A minibinder against an Endozoicomonas DUF3081 domain-containing protein

The surface that the binder covered on this DUF3081 domain-containing protein from Endozoicomonas was formed by one face of a helix, the neighbouring strands and their loops. It offered a band of hydrophobic side chains, with polar and charged groups alongside. The structures, and the direction of every change in binding, came from computation and were never checked by experiment.

Target sequence: MDHHVDIQKCLVAFARILEKGERLEDSYLLDGITARSMDDGYTVTLSNRDCLLTIYFHNKFGLESTSQTTMDTFIKHLYQIAEQ

Starting binder sequence: DDDDDDDDNDLLFLAVMLIVEATKLAKAAAKKSDKPEELFRAMQRVKTQLSEVKQELKKENKDDDNAKEFIKVLDKAIQVLQQQQQKLKKQIQ

Folding the sequences together gives this model.
Amino acid sequence: MDHHVDIQKCLVAFARILEKGERLEDSYLLDGITARSMDDGYTVTLSNRDCLLTIYFHNKFGLESTSQTTMDTFIKHLYQIAEQ
Amino acid sequence: DDDDDDDDNDLLFLAVMLIVEATKLAKAAAKKSDKPEELFRAMQRVKTQLSEVKQELKKENKDDDNAKEFIKVLDKAIQVLQQQQQKLKKQIQ
């Protein structure tokens, strides 16, 4: 079940969370989504309670979720954030 | 020039990492750095890199809505660094 994930929109969502989100010690939080950058300089994550999207340099990514439904909801939410 | 696999997402990823770095530098300035000259120079390097990425996004992605949104965030990050640099300059003097 490969879903097309628009990584560009996910990166826009990441940038929006950094701009508008609540700043925590090692991350940013907006609308229940946590944005974090890793110390390796090549990895960022977006997560909620159910899903983890890991984006690597060179358009690589990993997506973990508790279900297809939670994955679809999470991705839709990221796109909504990117469009604000 | 020597890499044929030019990925538009690499430029956006670089923009994200520079925004992250700008945020870290602005946070460091708020904590009364004991090395304000080093912090000023680091901010200058990141500001230059942000400006370069912004110009590349404009060239490669004129009609792309995602690029336009990134440019807005990049401009904000540059502005924040400029404001912090002005404060540091007074502290150094």

The 93-residue binder met this surface with its first and third helices. Each mutant was made from the current lead, the best design up to that point, and compared with it.

The first mutant combined F13Y and K27T in helix 1. Binder Phe13 lay among the target's Tyr42, Thr43, Val44, Ile55, Tyr56 and Phe57, while Lys27 sat near the like-charged target Arg23. Predicted affinity fell. The tyrosine hydrogen-bonded to the backbone of Tyr42 and Thr43 but stopped packing against Thr43 and Val44, and the threonine hydrogen-bonded to Arg23. Burying a hydroxyl may have cost more than the new bonds returned, though the mutations were not separated.

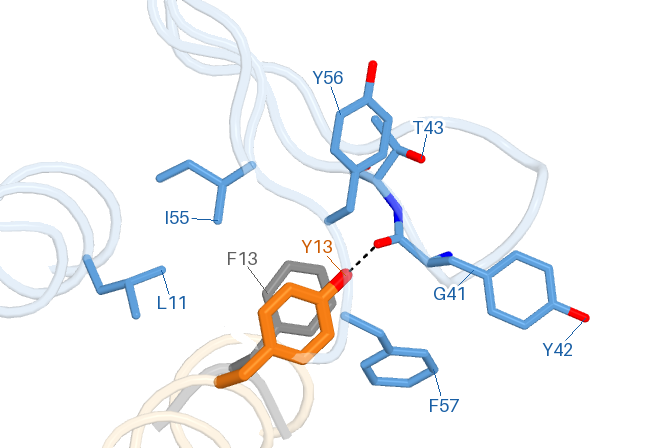
F13Y, with the old side chain in gray, the new one in orange and target residues, including Tyr42, Thr43 and Phe57, in blue. Throughout, dashed lines are the polar contacts of just the one model drawn; some don't hold up in repeat predictions, and the text doesn't count them.

F13Y was then paired with F70Y, which altered a helix 3 ring resting on the target's Leu11, Val12 and Ala15. Predicted affinity fell sharply. The binder could not be placed reliably, so there were no new contacts to interpret. Adding hydroxyls at two hydrophobic contacts at once was a plausible cause.

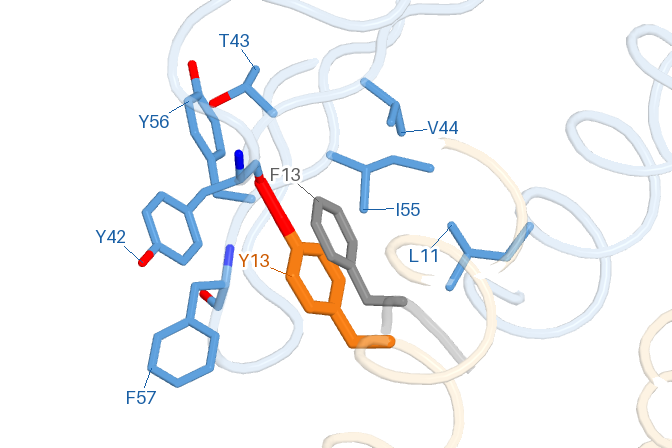
F13Y in the mutant that also carried F70Y, with target residues including Tyr42, Val44 and Phe57.

D2K reversed a charge in the binder's N-terminal loop, where Asp2 had no lasting contact with the target. Predicted affinity was essentially unchanged. The lysine found no partner either, which probably explained the indifference.

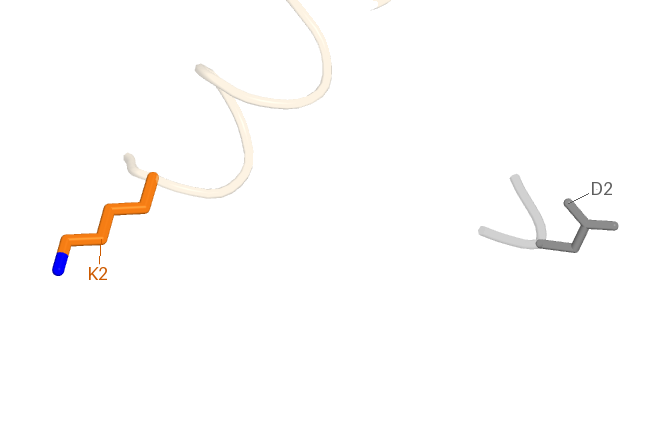
D2K, with the old binder superposed on the new pose and no target residue near enough to draw.

F13L and F70G removed both binder rings, one from the pocket by target Tyr42 and the other from the target's helix. The pair was predicted to destabilize the complex. Leu13 reached target Leu11, Val44, Tyr56 and Phe57 but missed Tyr42, Thr43 and Ile55, and Gly70 made no persistent contact. An underfilled pocket could have been responsible, as could glycine's tendency to weaken a helix.

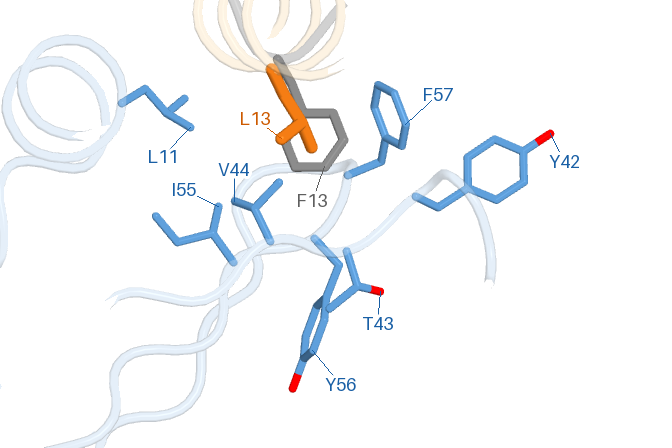
F13L among target residues including Leu11, Val44, Tyr56 and Phe57.

N9T changed a helix 1 asparagine that hydrogen-bonded to the target's Gln8 and Asn59. Predicted affinity rose, and this mutant replaced the starting design as the current lead. Thr9 kept the bond to Gln8 and still leaned on Asn59, while binder Phe13 gained contact with target Leu11. The compact threonine may have let the helix settle more snugly.

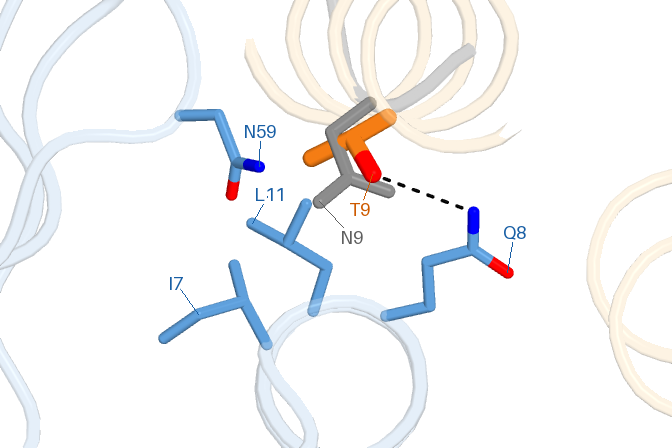
N9T beside target Ile7, Gln8, Leu11 and Asn59.

M17Y and F70A came next. Binder Met17, in helix 1, lay over target Gly41, and Phe70 still covered target Leu11, Val12 and Ala15. Predicted affinity hardly moved, and neither mutation was kept. Tyr17 added a hydrogen bond to the Gly41 backbone, while Ala70 lost the ring's contacts. Either a gain offset a loss, or the ring at position 70 mattered less than its contacts suggested.

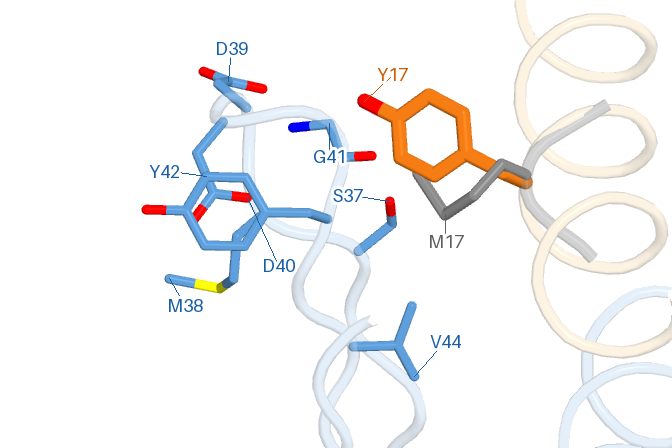
M17Y near the target stretch from Ser37 to Tyr42.

M17Q changed the same methionine over target Gly41, this time alone. It made no appreciable difference to predicted affinity. Gln17 stayed against Gly41 and hydrogen-bonded to target Ser37, a bond that perhaps only replaced one to water.

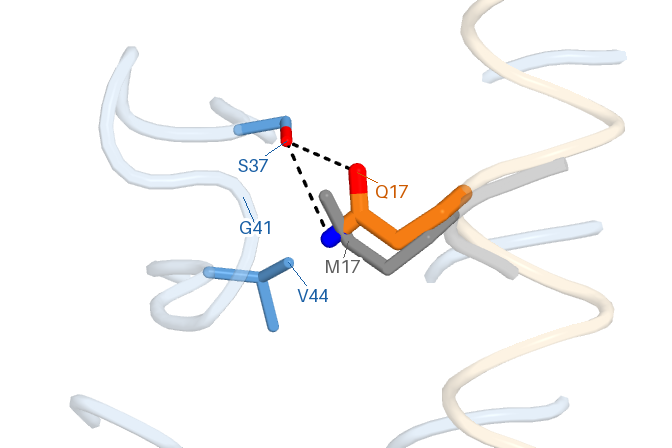
M17Q with target Ser37, Gly41 and Val44.

A26V and V73L enlarged two binder residues: Ala26 in helix 1, which had no regular target partner, and Val73 in helix 3, which in the current lead touched target Glu19. Together they were predicted to stabilize the complex, and both were carried forward. Val26 remained out of contact, while Leu73 lay against Glu19, now joined by binder Lys76. Binder Lys27 also lost its close approach to the charge of target Arg23. Fuller packing along helix 3 seemed the likelier explanation, although neither mutation was tested alone.

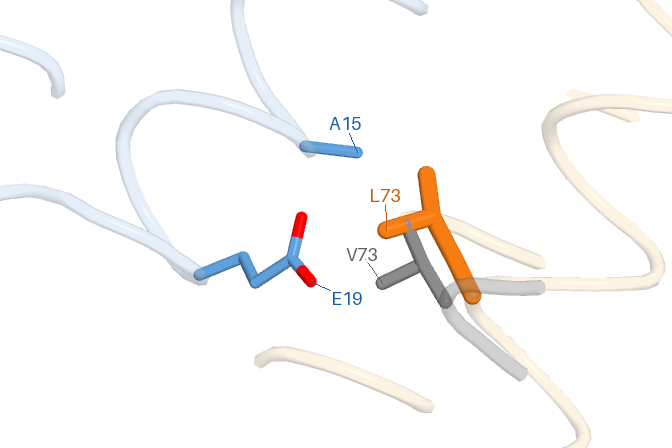
V73L next to target Ala15 and Glu19.

M17A and L73I altered the binder side chains facing target Gly41 and Glu19, respectively. Predicted affinity held level, and the current lead stayed. Ala17 no longer reached the target, and Ile73 shifted to target Ala15. The methionine's contact therefore looked dispensable, and position 73 appeared to accept either isomer.

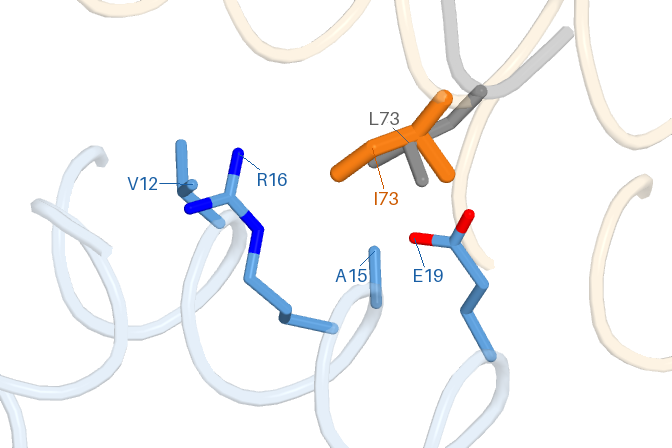
L73I facing target Val12, Ala15, Arg16 and Glu19.

T23Q replaced a helix 1 threonine that hydrogen-bonded to target Tyr28, and V26A restored the original alanine at a site away from the target. The mutant was predicted to bind about as well as the current lead and was not adopted. Gln23 both bonded to Tyr28 and packed against it. Unless the two effects cancelled, Val26 had contributed little to the earlier gain.

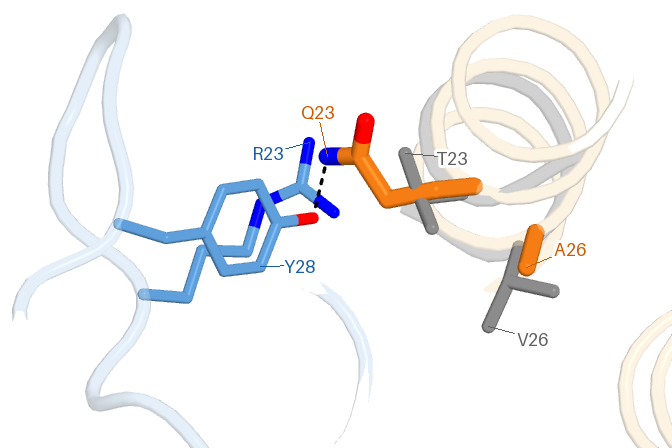
T23Q and V26A with target Arg23 and Tyr28.

D5N neutralized an aspartate at the start of helix 1 that only grazed target Gln8. No real change in predicted affinity followed. Asn5 formed a hydrogen bond to Gln8, but such a bond at the end of a helix was probably worth little.

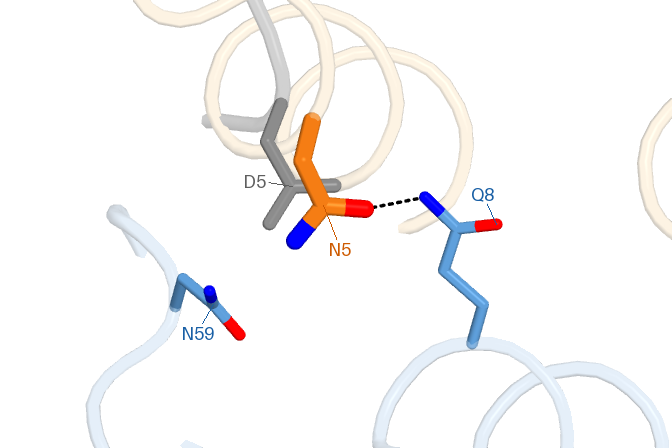
D5N near target Gln8 and Asn59.

V20T and N66D affected both contact helices. Binder Val20 nestled against the target's Phe14, Leu18 and Ser37, while Asn66 hydrogen-bonded to target Gln8 and touched Val12. The combination was predicted to destabilize the complex severely. Thr20 only skimmed the valine's partners. Asp66 lost the Gln8 bond and made a salt bridge with target Lys9, but also approached the negative charge of target Asp6. A hydroxyl on a hydrophobic patch, charge repulsion, or both could have accounted for the loss.

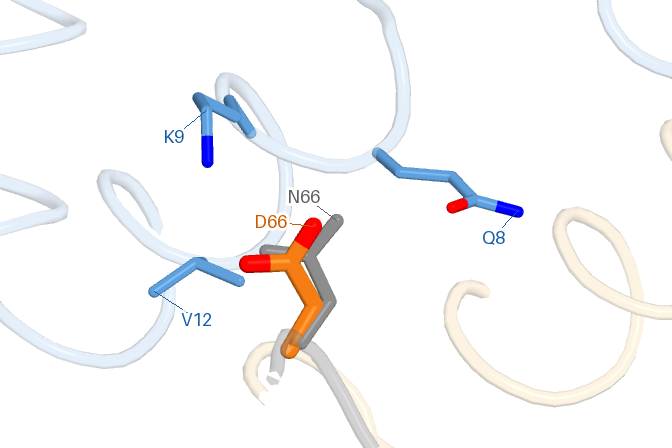
N66D beside target Gln8, Lys9 and Val12.

V16A and T23M both lay in helix 1, where Val16 contacted target Leu11 and Phe14, and Thr23 bonded to target Tyr28. Predicted affinity rose, making this the current lead. Ala16 retained only the Phe14 contact, and Met23 packed against Tyr28 in place of the hydrogen bond. Methionine often sits well on an aromatic ring, and alanine favors a helix more than valine does, so either could have helped.

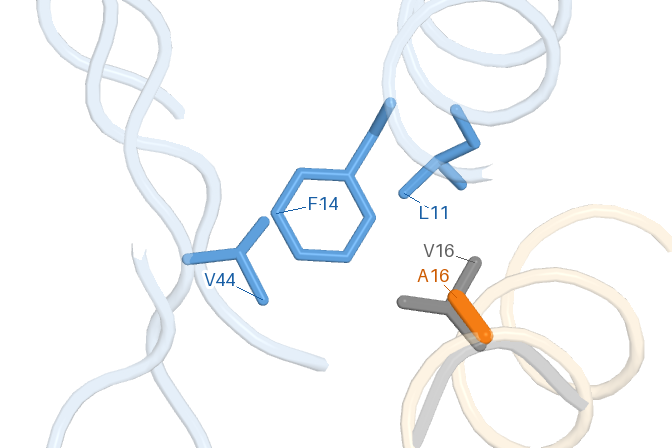
V16A with target Leu11, Phe14 and Val44.

D10E and K27Q were tried together. Binder Asp10 lay against target Phe57 and His58, hydrogen-bonding to both the side chain and the backbone of the histidine. Binder Lys27 touched target Arg23 and bonded to the backbone of Glu25. Predicted affinity stayed much the same, and the pair was dropped. Both new residues preserved the packing but lost the backbone bonds. Those bonds may have been minor, or removing a positive charge near Arg23 may have compensated.

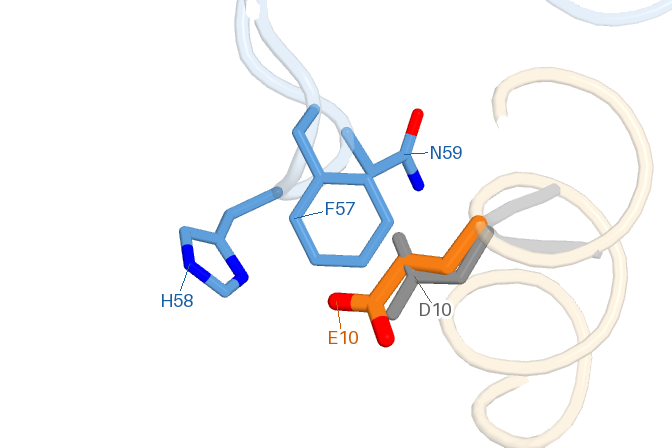
D10E alongside target Phe57, His58 and Asn59.

Q44E changed a helix 2 residue that stood clear of the target, and F70M replaced the ring on target Leu11, Val12 and Ala15. This mutant was predicted to stabilize the complex and became the current lead. Glu44 also stood clear, while Met70 covered Val12 and Ala15. The contacts did not explain the gain, though a flexible methionine might have fitted the target's helix more easily.

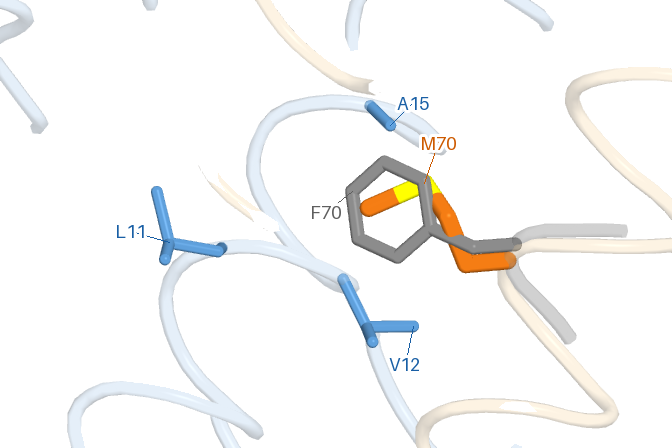
F70M against target Leu11, Val12 and Ala15.

V20A shortened the binder valine on target Phe14, Leu18 and Ser37, and D64N altered a loop aspartate that just brushed target Gln8. Predicted affinity was about the same, so neither was retained. Ala20 touched only Phe14, and Asn64 hydrogen-bonded to Gln8. Elsewhere, binder Met23 and Met70 reached target Leu18 and Leu11, respectively, and binder Lys24 formed a salt bridge with target Asp39. These additions may have made up for the smaller side chain.

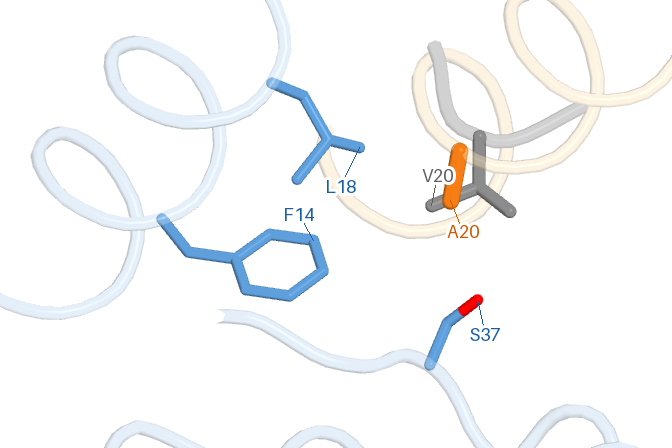
V20A with target Phe14, Leu18 and Ser37.

The best design overall was thus the one that added Q44E and F70M to N9T, A26V, V73L, V16A and T23M. Its predicted affinity was far above that of the starting design, and its interface was modelled with confidence.

Final binder sequence: DDDDDDDDTDLLFLAAMLIVEAMKLVKAAAKKSDKPEELFRAMERVKTQLSEVKQELKKENKDDDNAKEMIKLLDKAIQVLQQQQQKLKKQIQ

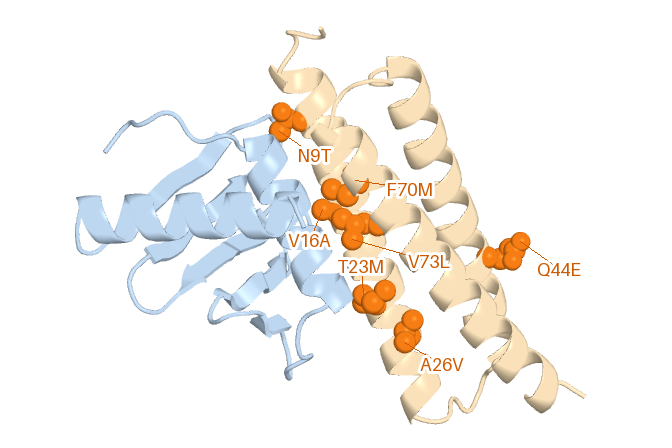
The final complex, with the target in pale blue, the binder in pale orange and side chains that differ from the start as orange spheres.

Taken together, the predictions favored a binder anchored by phenylalanine at position 13, in the pocket lined by target Tyr42, Val44, Ile55 and Phe57. Along the same helix they favored threonine at 9 beside target Gln8 and Asn59, and alanine at 16 against target Phe14 combined with methionine at 23 on target Tyr28. Either acidic residue served at 10, next to target His58, as did a small nonpolar one at 20. On helix 3, the preferred arrangement placed methionine at 70 and leucine at 73 along the target's helix, with binder Asn66 bonded to target Gln8 and the unvaried Glu69 paired with target Arg16. Binder positions 2, 5 and 17 appeared tolerant.

The changes to avoid, all seen only in double mutants, were tyrosine or leucine at 13, tyrosine or glycine at 70, and threonine at 20 with aspartate at 66. Extra hydrogen bonds alone did not raise predicted affinity, and this surface seemed to prefer well-fitted nonpolar side chains.